Student: The binder covers a patch of helices and loops on a Cellvibrio immunity protein 30 domain-containing protein, a surface mixing aromatic, polar and charged side chains.

The target is: MNNISFEDSWIFLAMKYAENESQDYYTRLIGYCDSINHAIPAYGDFIATYNKLLYISAIKNEEGMVKILEFGNAIYEAALKKRAQDSQPWELVELICTELKPYKLKSACRQAPLSEQEYLAAIDRYKNINL

The starting minibinder is: MEMSLEELKEYLRKAVEEDPKVREAVEKILERRGEDMSKSELTFEAEEGSGSHRLMVVVKNLDDGRYQNIPQSSIKDYLEEQ

Tutor: All structures and outcomes here are computed, not measured, so every effect on binding is a prediction. Each mutant builds on the incumbent, the best design so far.

Student: What does asparagine in place of Arg54, on the binder's second strand, do?

Tutor: It ranks far lower. Arg54 hydrogen-bonds to target Asn37 and lies against target Trp90, while the mutant has no dependable docked position. Asparagine is probably too short to do both jobs.

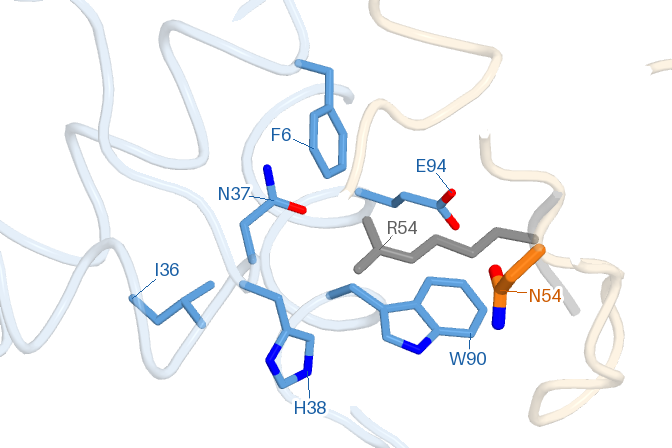
Asparagine (orange) in place of Arg54 (gray), overlaid on the earlier pose, with target Asn37 and Trp90 (blue). These views use one predicted model apiece and draw its polar contacts as dashes; some don't hold up in repeat predictions, and the text doesn't count them.

Student: And phenylalanine in place of loop residue Gly49, with asparagine in place of Ser74 in helix three?

Tutor: The modelled interface deteriorates sharply. Gly49 skims target Trp90, and Ser74 hydrogen-bonds to target Glu7. The mutant cannot be placed reliably, and either swap could be responsible.

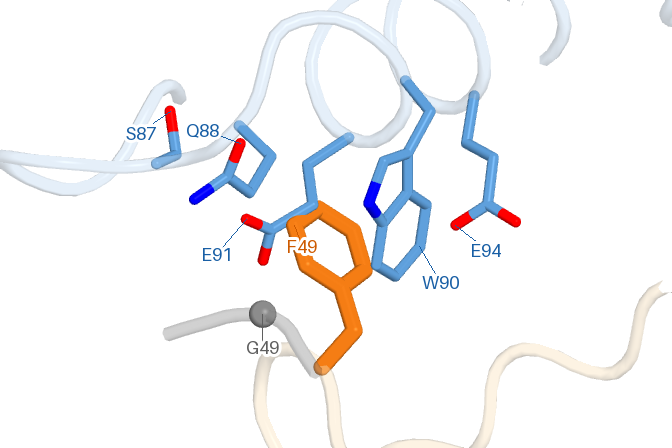
Phenylalanine in place of Gly49, overlaid near target Trp90 and Glu91.

Student: Valine in place of Asp77, also in helix three?

Tutor: That is predicted to be damaging. Aspartate hydrogen-bonds to the backbone of target Phe6, which valine's hydrocarbon side chain cannot do, and no lasting contact compensates.

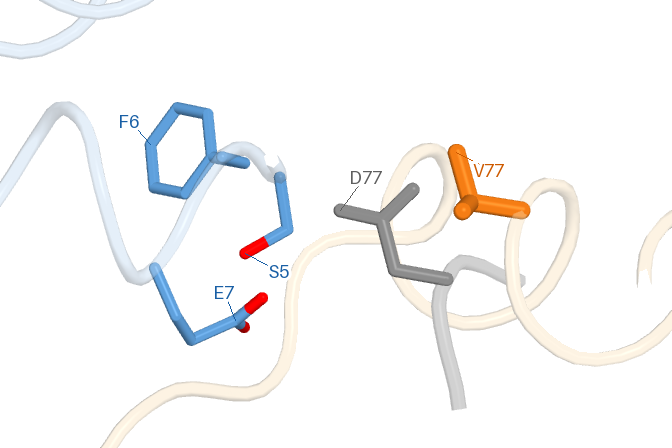
Valine in place of Asp77, beside target Phe6 and Glu7.

Student: What about leucine in place of Glu47 on strand one, plus glutamine in place of Arg54?

Tutor: The pair ranks far lower. Both original residues rest against target Trp90, so disturbing that ring's surroundings may explain why no convincing complex emerges.

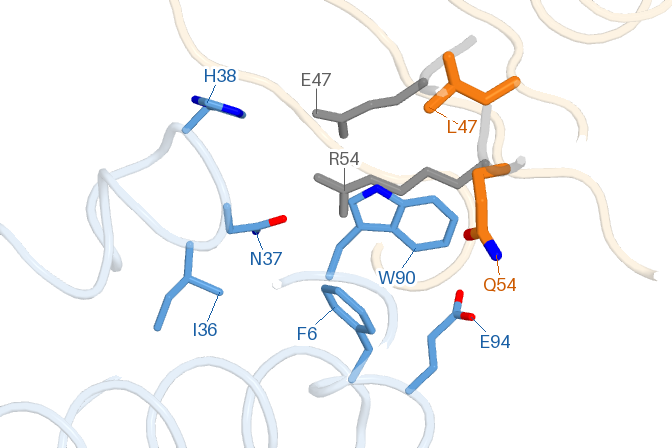
Leucine and glutamine in place of Glu47 and Arg54, overlaid near target Asn37 and Trp90.

Student: Lysine in place of Arg33 in helix two, and phenylalanine in place of Tyr67 on strand three?

Tutor: This mutant ranks lower. Position 33 trades a salt bridge with target Glu7 for a hydrogen bond to the backbone of target Ile40. Position 67 stops grazing target His38, and binder Asp77 loses its hydrogen bond. The swaps' effects cannot be separated.

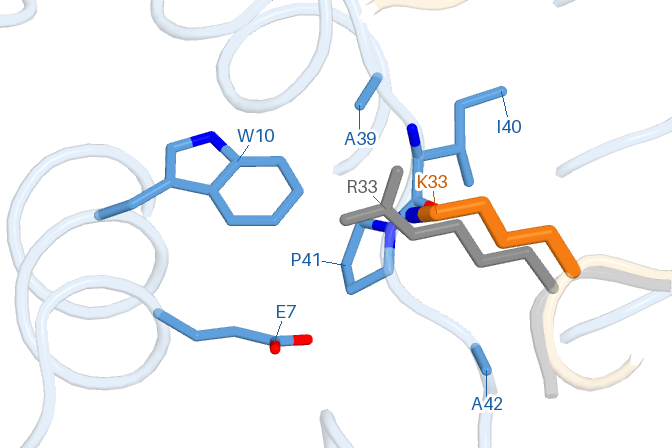
Lysine in place of Arg33, with target Glu7 and Ile40.

Student: How about phenylalanine in place of His53 on strand two, with tyrosine in place of Arg66 on strand three?

Tutor: The modelled interface improves, making this the incumbent. Arg66 leans on target Lys127 and bonds to its backbone; tyrosine's broad ring meets target Asp34, Ile40 and Lys127, with a hydrogen bond to Asp34. Binder Pro71 and Asp77 let go of target Phe6. Position 53 only brushes target Trp90 either way, so tyrosine seems the likelier contributor, though neither swap is isolated.

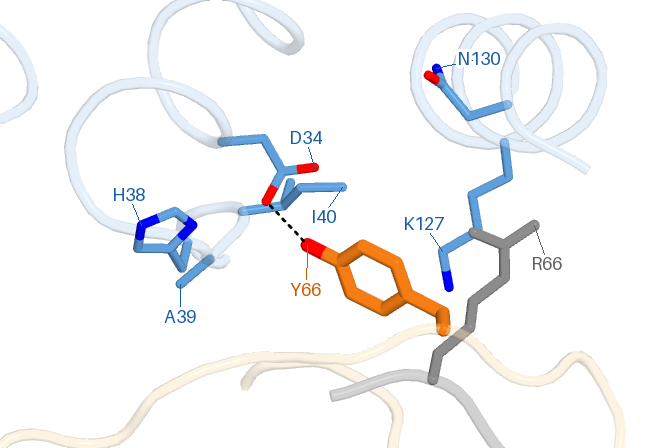
Tyrosine in place of Arg66, among target Asp34, Ile40 and Lys127.

Student: Aspartate in place of Ser50, in the loop?

Tutor: It is predicted to be tolerated, ranking about level, so the incumbent stays. The backbone hydrogen bond to target Glu91 survives, and new contact with target Ala84 may offset losing serine's other bond to Glu91.

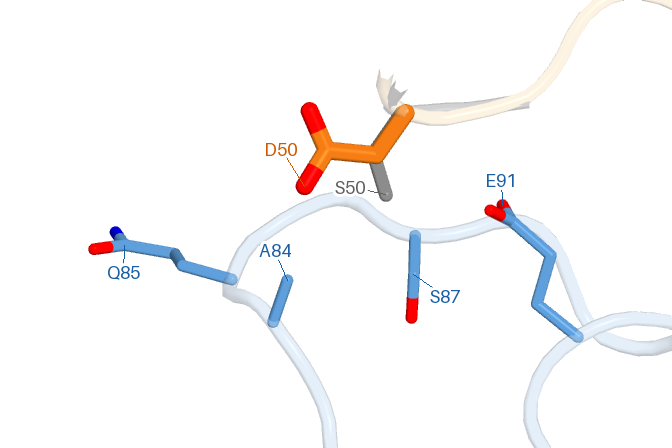
Aspartate in place of Ser50, near target Ala84 and Glu91.

Student: What happens with phenylalanine in place of Tyr66?

Tutor: It ranks higher and is carried forward. Removing the hydroxyl sacrifices the bond to target Asp34, but the ring now sits against target Tyr126 as well as Ile40 and Lys127. This patch apparently values nonpolar packing above that hydrogen bond.

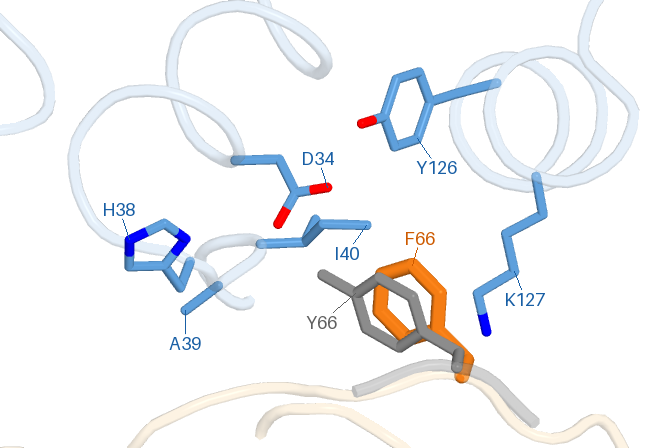
Phenylalanine in place of Tyr66, with target Ile40, Tyr126 and Lys127.

Student: Serine in place of Arg33, together with arginine in place of Glu48 on strand one?

Tutor: These are predicted to be severely damaging, leaving the docking uncertain. In the incumbent, Arg33 only skirts the target around Ile40, and Glu48 skims target Gln88 and Trp90. Such light contacts don't explain the drop.

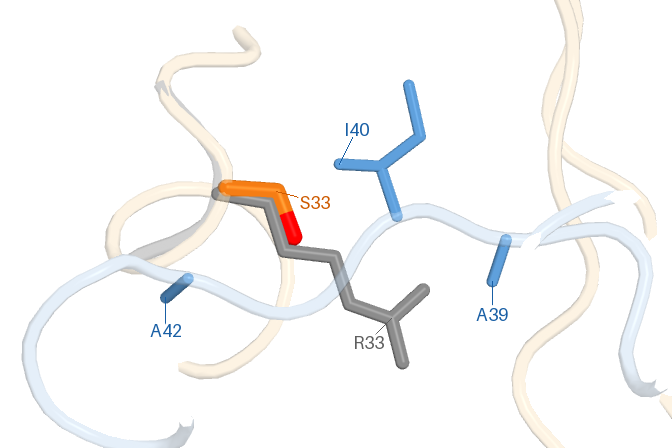
Serine in place of Arg33, overlaid near target Ile40 and Ala42.

Student: And arginine in place of Met56, on strand two?

Tutor: The modelled interface deteriorates badly. Methionine has no persistent target contact, and arginine scarcely reaches target His38. Yet binder Glu35 loses its salt bridge to target Lys127, and binder Ser50 a hydrogen bond to target Glu91, suggesting an indirect disturbance.

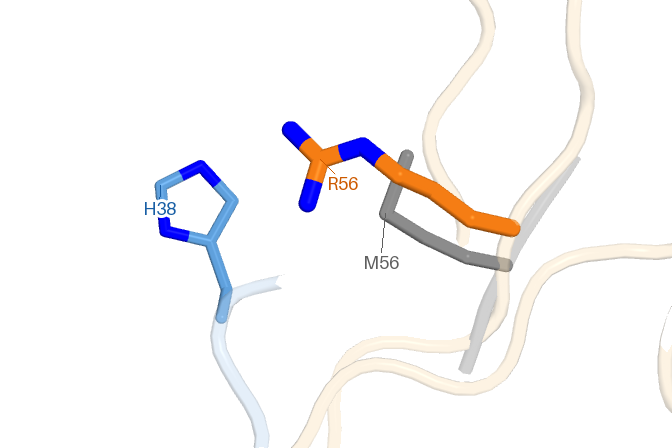
Arginine in place of Met56, beside target His38.

Student: Glutamine in place of Arg32 in helix two, with aspartate in place of Glu35 in the following loop?

Tutor: Together they rank lower. Position 32 stays at the fringe of target Ala42 and Asp45, while position 35 loses the salt bridge to target Lys127. Aspartate keeps the charge but may lack the reach.

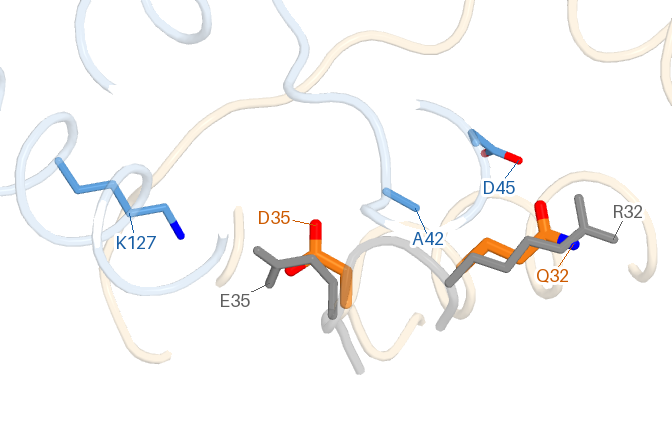
Glutamine and aspartate in place of Arg32 and Glu35, with target Asp45 and Lys127.

Student: What of glutamine in place of loop residue Ser52?

Tutor: The ranking is essentially unchanged, and the incumbent stands. Glutamine keeps the hydrogen bond to target Glu91 and adds packing against target Trp90, while binder Arg32 pairs with target Asp45. Extra contacts need not bring a predicted gain.

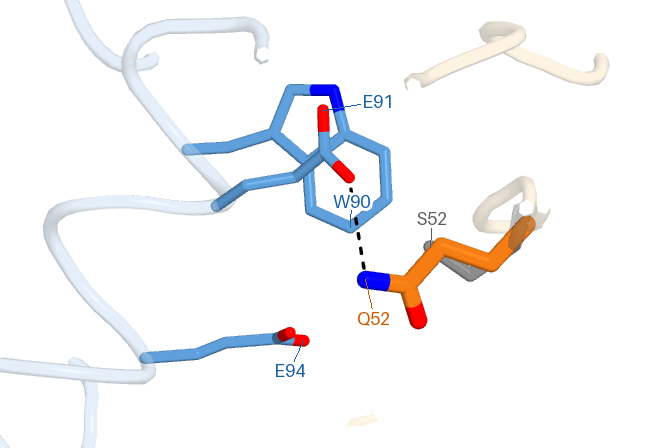
Glutamine in place of Ser52, beside target Trp90 and Glu91.

Student: Serine in place of Arg54?

Tutor: It ranks far lower, with no trustworthy binding arrangement. Serine can hydrogen-bond, but presumably cannot span target Asn37 and Trp90 as arginine does.

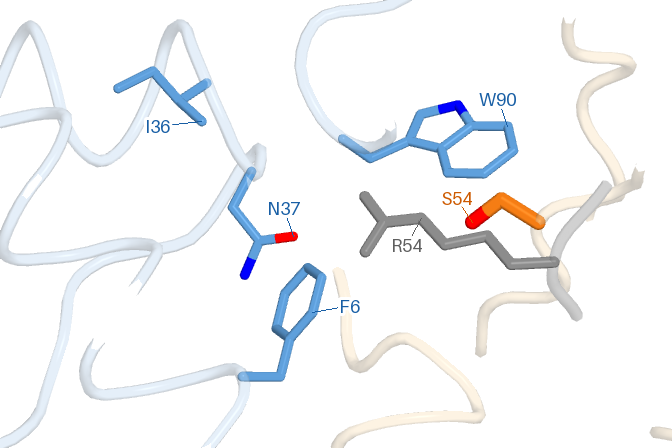
Serine in place of Arg54, with target Asn37 and Trp90.

Student: Asparagine in place of Gly49 and tyrosine in place of Asp64, both in loops?

Tutor: The modelled interface deteriorates greatly, and the binder's placement becomes unclear. Tyrosine cannot keep Asp64's salt bridge to target Lys127. Gly49 hardly meets the target but may allow a bend that other residues resist, so either swap could matter.

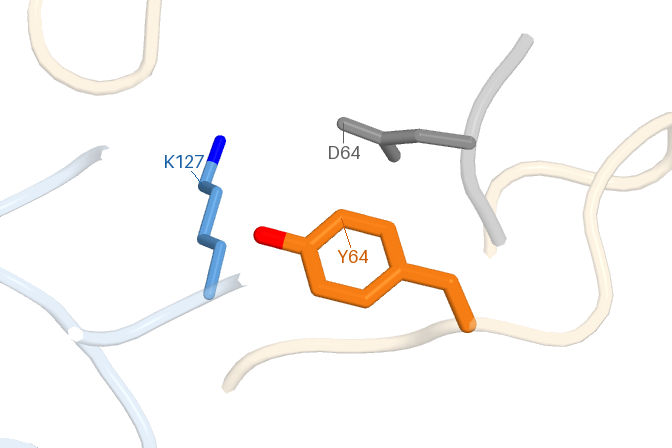
Tyrosine in place of Asp64, overlaid near target Lys127.

Student: How does glutamate in place of Arg54 fare, with alanine in place of Pro71 on strand three?

Tutor: That combination ranks far lower and gives no reliable complex. Pro71 merely grazes target Asn37. Shortening position 54 and reversing its charge beside target Trp90 is the stronger suspect, given the single swaps there.

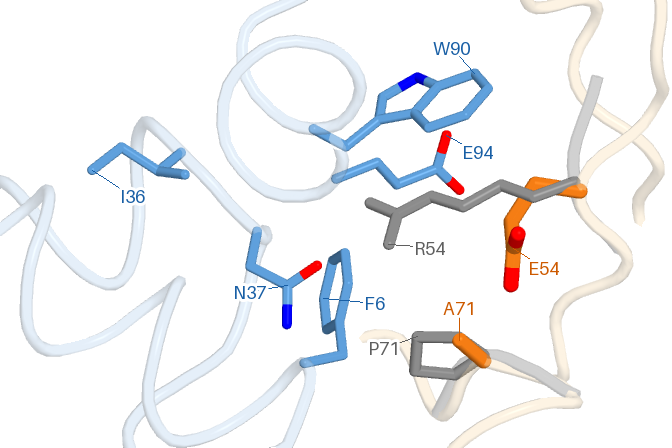
Glutamate and alanine in place of Arg54 and Pro71, overlaid near target Asn37 and Trp90.

Student: Arginine in place of Glu35, plus methionine in place of Phe66?

Tutor: This is predicted to be very damaging. A salt bridge to target Lys127 gives way to neighboring positive charges, and methionine keeps the ring's contact with Lys127 but not with target Ile40 or Tyr126. Both plausibly hurt.

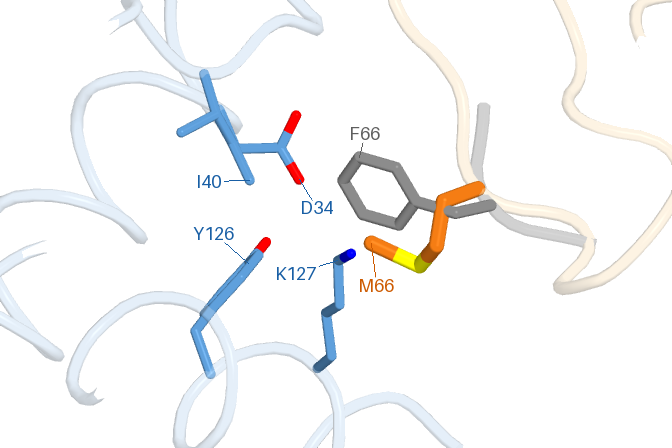
Methionine in place of Phe66, among target Ile40, Tyr126 and Lys127.

Student: And arginine in place of Ser73, in helix three?

Tutor: The swap is predicted to be advantageous and joins the incumbent. Serine has no stable partner, whereas arginine lies against target Phe6 and forms a salt bridge with target Glu94, likely profiting from both length and charge. Elsewhere, binder Arg32 gains a bridge to target Asp45, while binder Glu35 loses its bridge to target Lys127.

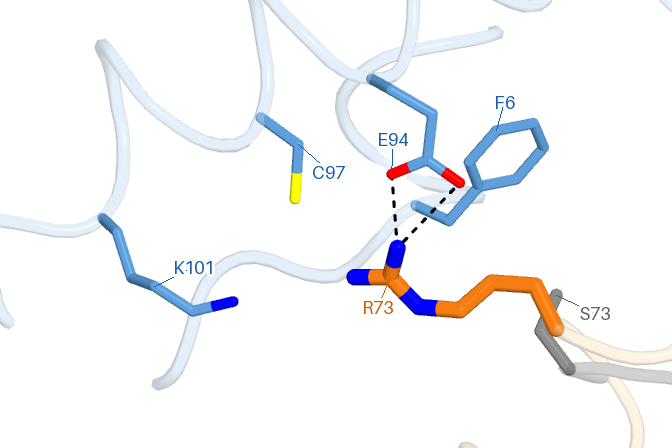
Arginine in place of Ser73, with target Phe6 and Glu94.

Student: Lysine in place of Arg33, now with threonine in place of Ser52?

Tutor: The modelled interface improves, and both are kept. Where arginine makes only glancing contacts, lysine hydrogen-bonds to the backbone of target Ile40 and rests on target Ala42. Threonine, with its extra methyl, meets target Trp90 but gives up serine's bond to target Glu91. Lys33 also appears in an earlier, lower-ranking pair, so the credit stays unassigned.

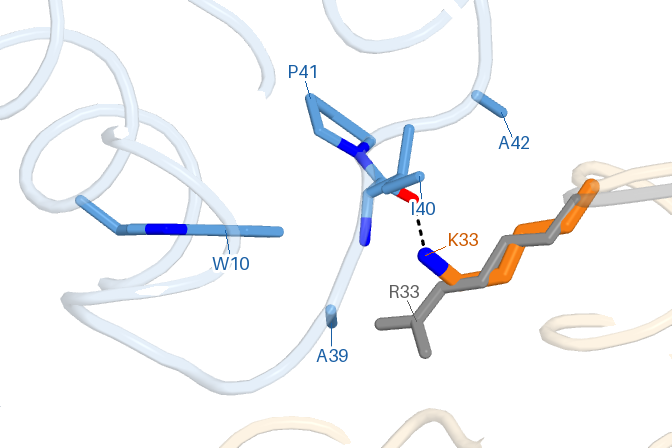
Lysine in place of Arg33, beside target Ile40 and Ala42.

Student: Methionine in place of Phe53, with serine in place of Arg54?

Tutor: The mutant ranks far lower, and its docking is unresolved. Phe53 only brushes target Trp90. Losing Arg54's hold on target Asn37 and Trp90 probably suffices, since serine alone there also ranks far lower.

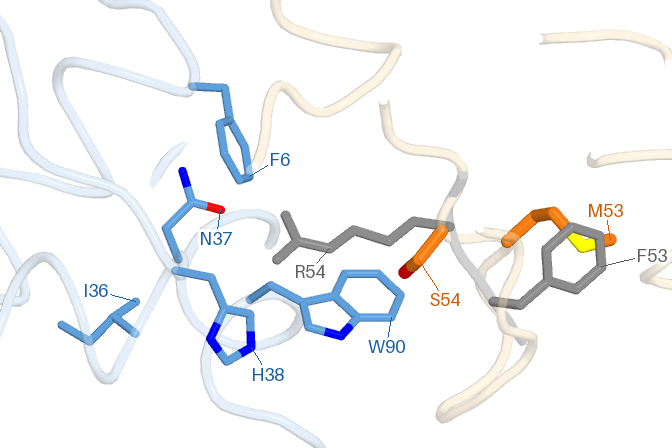
Methionine and serine in place of Phe53 and Arg54, overlaid near target Asn37 and Trp90.

Student: Which design is best overall?

Tutor: The one carrying Lys33, Thr52, Phe53, Phe66 and Arg73. It ranks far higher than the start, with a confidently predicted interface.

Its sequence is: MEMSLEELKEYLRKAVEEDPKVREAVEKILERKGEDMSKSELTFEAEEGSGTFRLMVVVKNLDDGFYQNIPQRSIKDYLEEQ

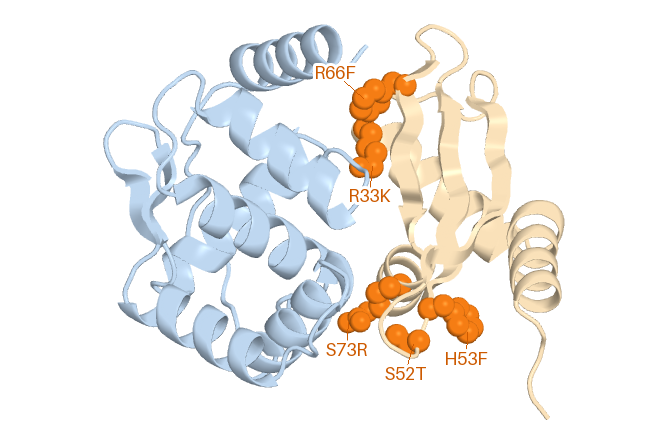
The final complex, with the target pale blue, the binder pale orange and side chains differing from the start as orange spheres.

Student: So what does this target want from a binder?

Tutor: The predictions favor arginine at binder position 54, spanning target Asn37 and Trp90, with binder Glu47 and Thr52 also against that tryptophan. They favor a nonpolar aromatic ring at 66 for target Ile40, Tyr126 and Lys127, and a long, positive side chain at 73 for target Phe6 and Glu94.

Around these, binder Lys33, Gln68 and Asn69 hydrogen-bond to the target backbone at Ile40 or His38, while binder Arg32 and Asp64 supply opposite charges for target Asp45 and Lys127, respectively.

Binder positions 50 and 52 accept some variation. The predictions argue against replacing Arg54 or putting arginine at 56 or valine at 77. Less certainly, because the evidence comes from paired swaps, they discourage replacing Gly49 or bringing positive charge at 35 close to target Lys127.